Mutating a nanobody against a CATRA-Associated Small Protein domain

The target was a CATRA-Associated Small Protein domain-containing protein, possibly just one domain of it, and the site was a helical surface with adjoining loops.

Target sequence: MPRGLWKRGKDDDPARASAVREDAAELLRRARDWELSPTRWSVLDEILDSISAAETAGDLKQLAEATGDLRLLDPLRLTPLGPPPPDAPVKTQAPERTRERLNVLVHRLSSGKTGGNR

Starting nanobody (VHH): EVQLVESGGGLVQAGGSLRLFCAASGFTGDKPAMAWLRQAPGKRREWVALILRSGITYYAKSVKDRFTISRDNAKNTVSLQMNSLKPEDTAIYFCAKVEGWNDYSFSSWGQGTQVTVSS

Predicted complex (target, then binder):
Amino acid sequence: MPRGLWKRGKDDDPARASAVREDAAELLRRARDWELSPTRWSVLDEILDSISAAETAGDLKQLAEATGDLRLLDPLRLTPLGPPPPDAPVKTQAPERTRERLNVLVHRLSSGKTGGNR
Amino acid sequence: EVQLVESGGGLVQAGGSLRLFCAASGFTGDKPAMAWLRQAPGKRREWVALILRSGITYYAKSVKDRFTISRDNAKNTVSLQMNSLKPEDTAIYFCAKVEGWNDYSFSSWGQGTQVTVSS
Repeated sequence: MPRGLWKRGKDDDPARASAVREDAAELLRRARDWELSPTRWSVLDEILDSISAAETAGDLKQLAEATGDLRLLDPLRLTPLGPPPPDAPVKTQAPERTRERLNVLVHRLSSGKTGGNR
Repeated sequence: EVQLVESGGGLVQAGGSLRLFCAASGFTGDKPAMAWLRQAPGKRREWVALILRSGITYYAKSVKDRFTISRDNAKNTVSLQMNSLKPEDTAIYFCAKVEGWNDYSFSSWGQGTQVTVSS
């Protein structure tokens, strides 16, 4: 019978760490192709600050939280559950600086397995 | 099942303050991003304030610098501190889960709490 001591500790489960990093990298890859309003690109930039800080600190909880926040910006969500607020409908591709930040973070989160000269 | 219960509304004179509370239950896993919405008579429901899972906050232009959203994870509550209230802040206020920020998609389950600001 398993002992009741198998509570997950913060950042000490390699499988969870790998899953969290892979989830973030996959979503960031998709974000490179998103079309968002300028205001939403600014929101995304702030979320990228949190992702970058989490990656630097090795903070999986912060990384998972920020990834969840990023998912809220996914434009493939097609049907609002409540009435739409007034907003500007104009959408653009990622600003050049934001695209560069996305590329860097995708690389950093994906290349943590560089032993993969496989 | 998710439940959201708003409280703290009331009648207040212009320039006054109120604090709204949202008791949340039924969420599993990480706490979701949350928002306050409001609906004034004859107007469309609009978002007012939003707090992301990461703690980043956003405010509608009409309430920025007067309203503060915050979250107490230990009590599973989200609150809205409303200062310098104006008659145009009169509305029913709703607590909501953010489903999609890009399309302003929110889910609310409560009856809301009335805020009335008199001149």

Numbering runs sequentially along each chain and follows no antibody scheme. All structures and outcomes here were computed, and none was measured.

The site combined acidic residues (Glu46, Glu65, Asp69), a hydrophobic patch (Val43, Ile47, Leu72, Leu73) and the basic Arg40 and Arg77. At the start, the nanobody's CDR2 lay against the acidic part, while CDR3 covered the leucines and reached the arginines. Each step mutated the binder's best version so far, called the baseline, and was compared with it.

1. Ser105Asp in CDR3 ranked worse, leaving the starting design as the baseline. The serine had no stable contact with the target, and the aspartate variant could not be placed with confidence. An added negative charge may have disturbed the loop, but the contacts offered no explanation.

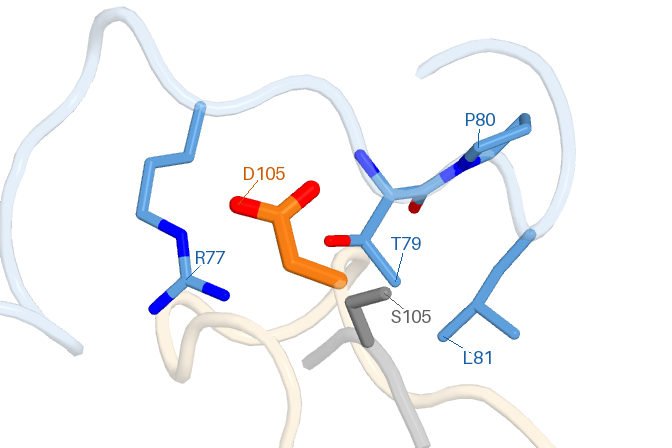
Ser105Asp, with the old side chain in gray, the new one in orange, and target Arg77, Thr79, Pro80 and Leu81 in blue. In every panel, a dashed line is a polar contact in that particular model; some don't hold up in repeat predictions, and the text doesn't count them.

2. Arg53Ile and Tyr58Lys in CDR2, with Gly100Ser in CDR3, greatly increased predicted affinity and became the baseline. Ile53 stayed against target Glu65 and Gly68 and kept the backbone hydrogen bond to Asp69, but lost arginine's bond to Gly68. Lys58 replaced tyrosine's hydrogen bond to target Glu46 with a salt bridge, a natural match for an acidic surface. Ser100 bonded to the backbone of target Leu72 and touched Leu78, where glycine had only skimmed the target. Binder Asn102 also gained target Pro75, while binder Leu52 lost Ile47. No single mutation could be credited.

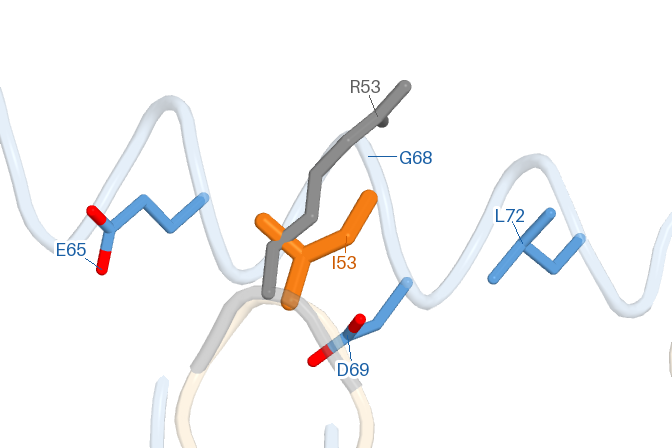
Arg53Ile beside target Glu65, Gly68, Asp69 and Leu72.

3. Ile53Leu in CDR2 ranked far worse and was dropped. Leucine kept the backbone bond to target Asp69 and the contact with Glu65, but leaned on Asp69 instead of Gly68. Binder Ser100 also lost its bond to target Leu72. Since these side chains are isomers, shape probably mattered more than hydrophobicity.

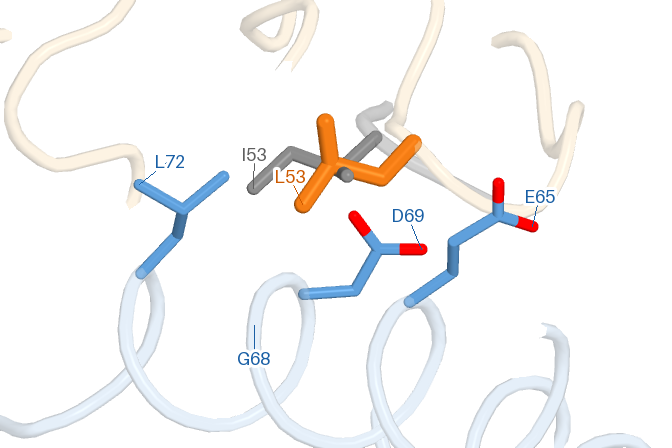
Ile53Leu with target Glu65, Gly68, Asp69 and Leu72.

4. Ser105Val in CDR3 left predicted affinity about the same and was not kept. Serine had grazed target Leu78, whereas valine rested against Leu81. That hydrophobic contact may have been offset elsewhere, as binder Ser100 lost its bond to target Leu72 and binder Asn102 left Pro75.

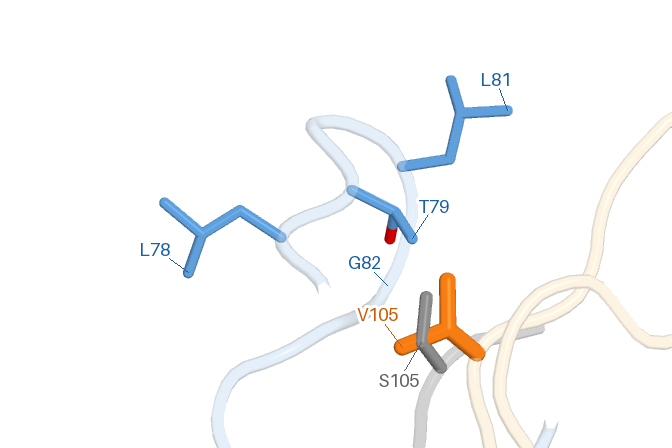
Ser105Val near target Leu78, Thr79, Leu81 and Gly82.

5. Tyr104Phe in CDR3 ranked about level with the baseline, which stayed. Either ring lay against target Arg40, suggesting that the hydroxyl added little. Binder Asn102 again lost contact with target Pro75 at no evident cost.

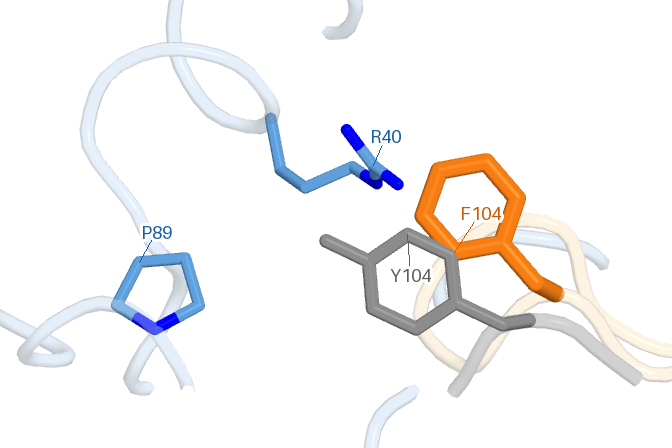
Tyr104Phe with target Arg40 and Pro89.

6. With Leu52Tyr in CDR2, predicted affinity decreased sharply, so leucine stayed. Leucine had touched target Asp69, and tyrosine reached Val43 and Leu72 as well. However, binder Lys31 lost its salt bridge to target Glu65, and binder Ser100 and Trp101 lost their hydrogen bonds to the target's Leu72 backbone. The larger ring may have pushed the neighboring loops out of position.

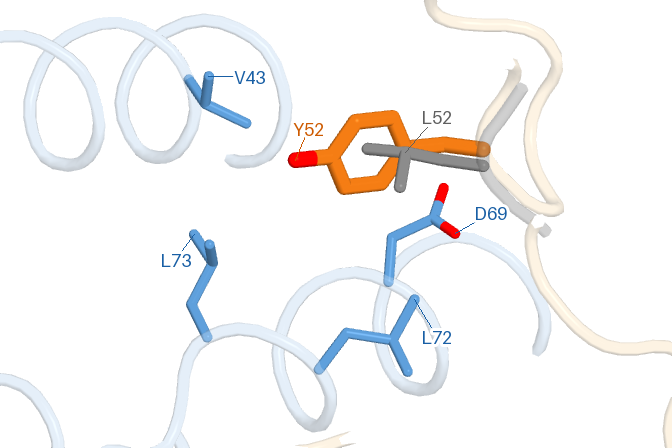
Leu52Tyr among target Val43, Asp69, Leu72 and Leu73.

7. Ile53Lys in CDR2, with Val98Phe and Glu99Met in CDR3, ranked about the same and was not adopted. Lys53 kept isoleucine's contacts and also lay against target Asp69, in an acidic area that should suit its charge. Phe98 pressed on target Leu72, which valine had only brushed, and Met99 remained as peripheral as glutamate. Elsewhere the binder gained contacts from Ser54 to target Ala66 and from Trp101 to Val43, and lost that from Asn102 to Leu73. Gains and losses may have cancelled.

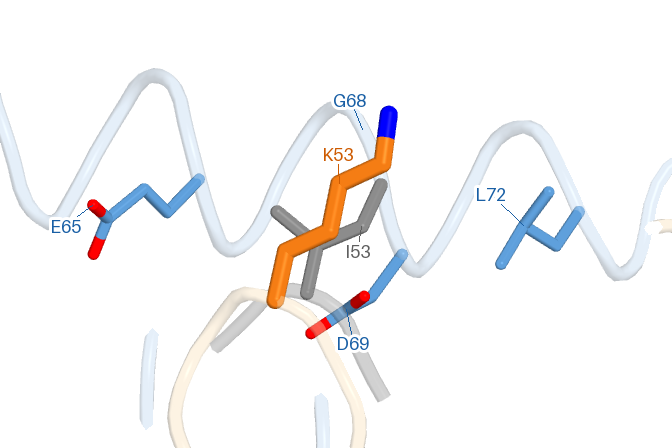
Ile53Lys beside target Glu65, Gly68, Asp69 and Leu72.

8. Glu99Tyr, Ser100Asp and Trp101Glu, all in CDR3, were expected to reduce affinity greatly and were discarded. No reliable complex emerged. In the baseline, Glu99 was marginal, but Ser100 and Trp101 bonded to target Leu72, and the tryptophan lay against Arg40 and Leu73. Carboxylates beside the target's leucines would plausibly be costly to bury, though no mutation was isolated.

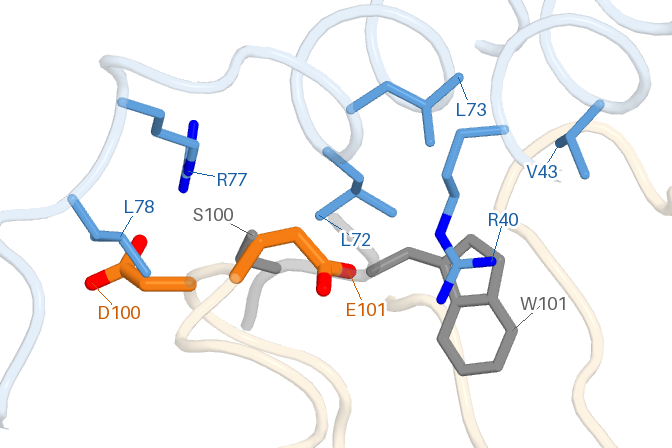
Trp101Glu and Ser100Asp overlaid on the baseline's pose, with target Arg40, Val43, Leu72, Leu73, Arg77 and Leu78.

9. Leu52Trp in CDR2, with Trp101Gln and Asn102Tyr in CDR3, ranked far worse and was also dropped. The original residues had touched target Asp69, Arg40, Leu73 and Pro75, but the variant's placement was too uncertain to compare. Crowding at position 52 and a polar side chain at 101 were both possible causes, and Tyr102 could not be cleared.

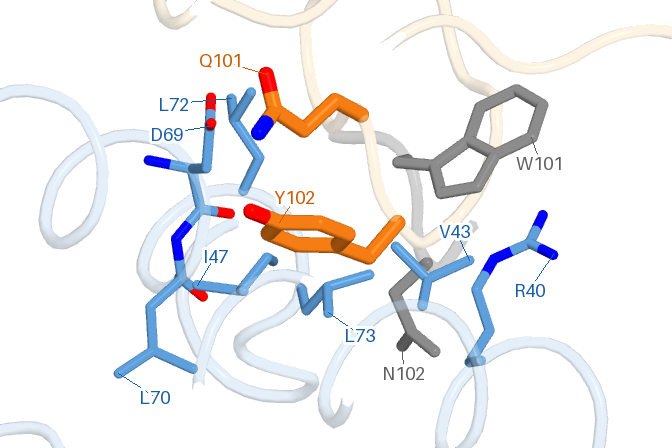
Asn102Tyr and Trp101Gln overlaid on the baseline's pose, near target Arg40, Val43, Asp69, Leu72 and Leu73.

10. Trp101Leu in CDR3 was expected to enhance affinity greatly and became the new baseline. Leucine preserved the backbone hydrogen bonds to target Arg40 and Leu72, while its side chain sat against Leu72 and Leu73 instead of Arg40 and Leu73. Binder Ser54 gained contact with target Ala66, and binder Asn102 traded its Leu73 contact for a backbone bond to Arg40. The smaller aliphatic group probably fitted the leucine patch better. Binder Ser100 lost its bond to target Leu72, so that bond appeared dispensable.

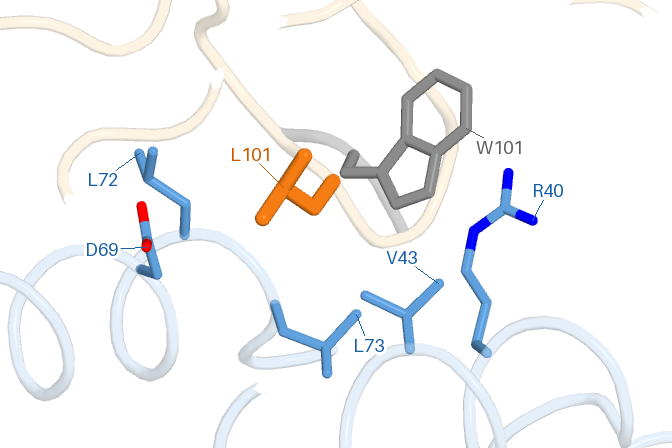
Trp101Leu among target Arg40, Val43, Asp69, Leu72 and Leu73.

11. Asp103Trp in CDR3 made no clear difference to predicted affinity and was not kept. Aspartate had hardly reached target Arg40. Tryptophan bonded to the backbone of target Pro75 and Arg77 and lay on Thr79 and Pro80, while binder Asn102 regained Leu73. Contacts with this possibly flexible target loop may have been worth little.

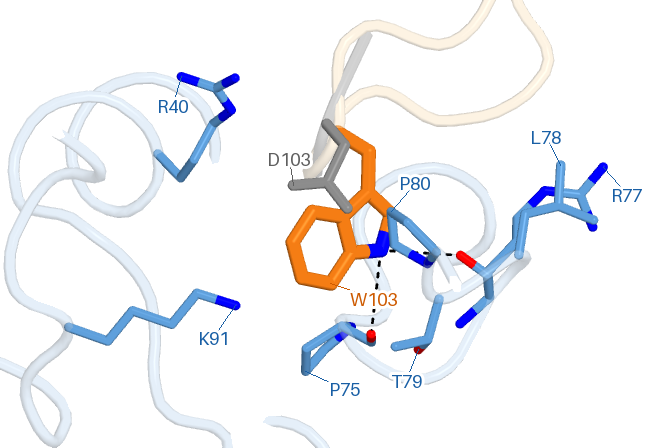
Asp103Trp with target Arg40, Pro75, Arg77, Thr79 and Pro80.

12. Glu99Lys in CDR3 ranked about equal, so the baseline stood. Both residues bonded to target Arg77 through their own backbone, which probably explained why reversing the charge mattered so little. Binder Asn102 gained a bond to the target's Leu73 backbone without evident benefit.

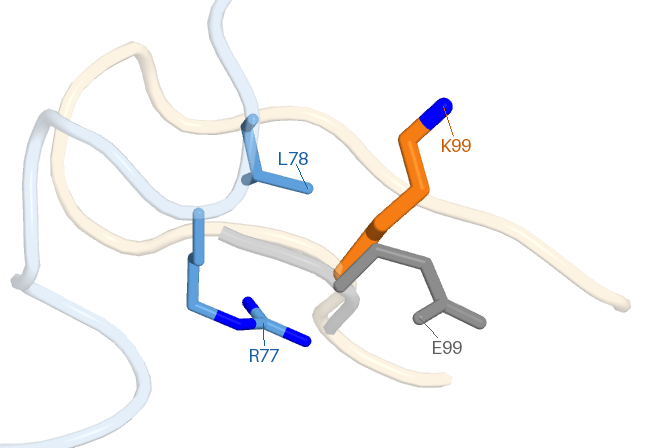
Glu99Lys beside target Arg77 and Leu78.

13. After Ser100Gly, a reversion in CDR3, predicted affinity was essentially unchanged, and serine stayed. Serine had rested on target Leu78, whereas glycine only grazed Leu72, Arg77 and Leu78. This hinted that the gain in step 2 came from CDR2, although the neighboring binder position 101 had changed since then.

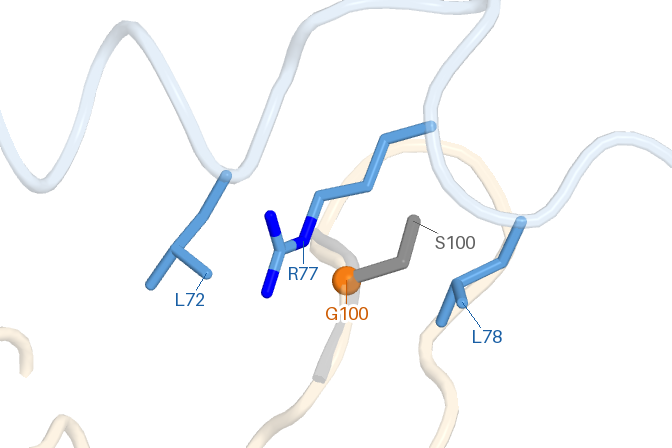
Ser100Gly near target Leu72, Arg77 and Leu78.

14. Glu99Phe in CDR3 was expected to have little effect on affinity and was not carried forward. The backbone bond to target Arg77 persisted, and the ring added contact with Arg77 and Leu78. Binder Asn102 bonded to the target's Leu73 backbone but left Pro75. Side-chain identity at position 99 again seemed unimportant.

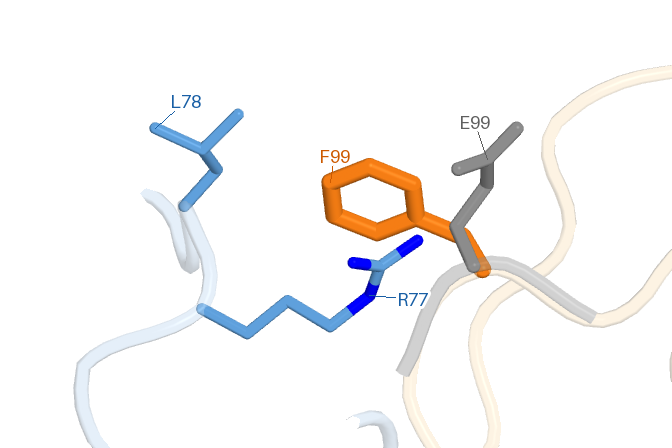
Glu99Phe beside target Arg77 and Leu78.

15. Ile53Arg in CDR2, with Asn102Asp and Tyr104Gly in CDR3, decreased predicted affinity and was rejected. Arg53 lacked isoleucine's contact with target Gly68. Asp102 formed a salt bridge with target Lys91 but lost the backbone bond to Arg40, and Gly104 removed the ring that had covered that arginine. Binder Leu52 gained target Ile47, while binder Ser54 lost Glu65. Releasing target Arg40 may have hurt, but this could not be separated from the change at position 53.

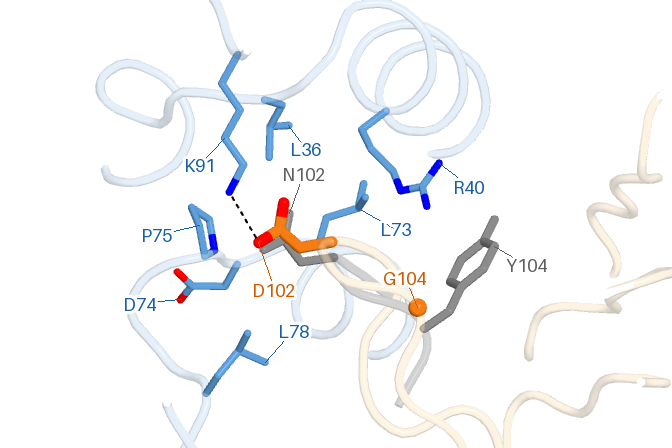
Asn102Asp and Tyr104Gly with target Arg40, Leu73, Asp74, Pro75 and Lys91.

16. Leu52Tyr and Ile53Leu in CDR2, with Asp103Gly in CDR3, ranked worse, and the baseline held. Tyr52 added contact with target Val43 and Ile47, while Leu53 and Gly103 matched their predecessors' contacts. Binder Asn102 exchanged its bond to target Arg40 for contact with Leu73. The CDR2 mutations were the likelier cause, since each had ranked far worse alone on the previous baseline.

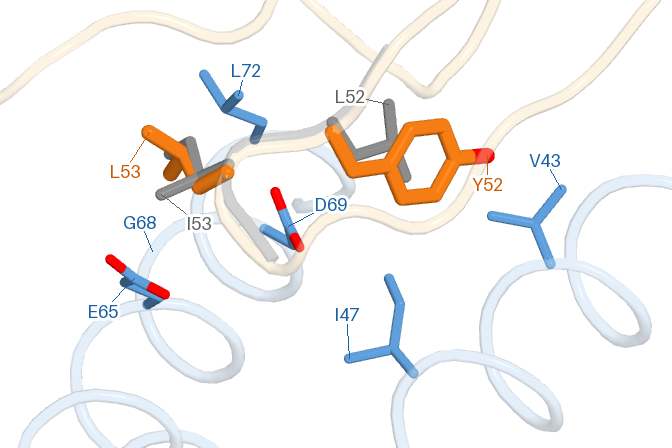
Ile53Leu and Leu52Tyr among target Val43, Ile47, Glu65, Gly68, Asp69 and Leu72.

17. Asp103Pro in CDR3 ranked much like the baseline and was not adopted. Proline, like aspartate, only brushed target Arg40. Binder Asn102 gained target Leu73 but lost Pro75 and its bond to Arg40, suggesting that losing this bond did not by itself explain steps 15 and 16.

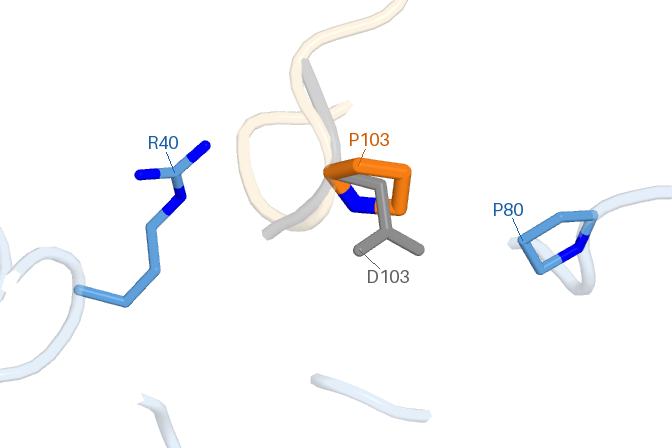
Asp103Pro near target Arg40 and Pro80.

18. Asn102Ser in CDR3 left predicted affinity about where it was, so asparagine stayed. Serine kept the backbone bond to target Arg40 and the contact with Pro75, and also touched Leu73. The side-chain amide was apparently not needed.

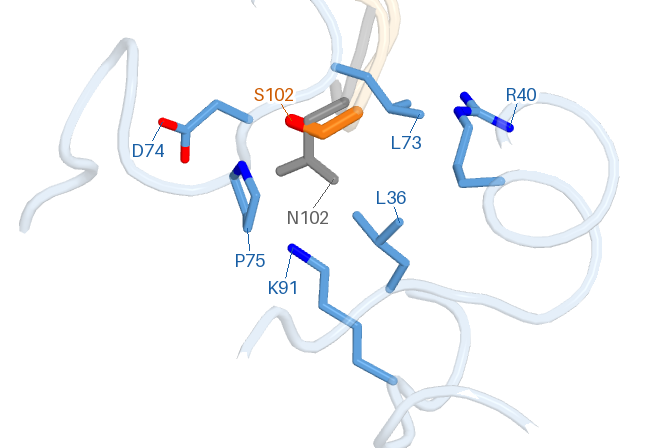
Asn102Ser with target Leu36, Arg40, Leu73, Asp74, Pro75 and Lys91.

The best design overall came from step 10 and carried Arg53Ile, Tyr58Lys, Gly100Ser and Trp101Leu. It ranked far better than the start, and its interface was predicted with confidence.

Final sequence: EVQLVESGGGLVQAGGSLRLFCAASGFTGDKPAMAWLRQAPGKRREWVALILISGITKYAKSVKDRFTISRDNAKNTVSLQMNSLKPEDTAIYFCAKVESLNDYSFSSWGQGTQVTVSS

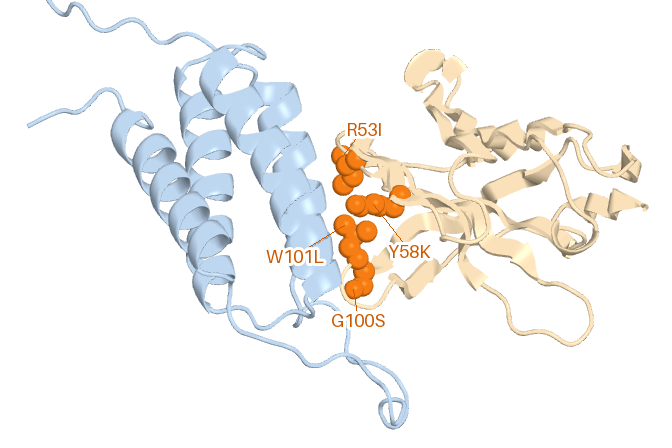
The whole final complex, with the target in pale blue, the binder in pale orange and the side chains that differ from the start as orange spheres.

For this target, the predictions most clearly favored leucine at binder position 101, seated against target Leu72 and Leu73 with its backbone bonded to Arg40 and Leu72. In CDR2 they favored Leu52 beside target Asp69, Ile53 over Glu65 and Gly68, and Lys58 paired with Glu46, although that lysine was never tested alone. Binder Lys31, Ser54 and Ile56, none of them varied, completed this side with a salt bridge to target Glu65, hydrogen bonds to Asp69 and contact with Glu46 and Ile47, respectively. At binder position 104, either tyrosine or phenylalanine served against target Arg40.

Binder positions 99 and 103 tolerated very different side chains, and extra contacts with the target's loop from Arg77 to Leu81 brought no predicted gain. The predictions disfavored a large aromatic at binder position 52, leucine at 53 and aspartate at 105. They also disfavored combinations that put a polar or acidic side chain at 101 or removed the ring at 104.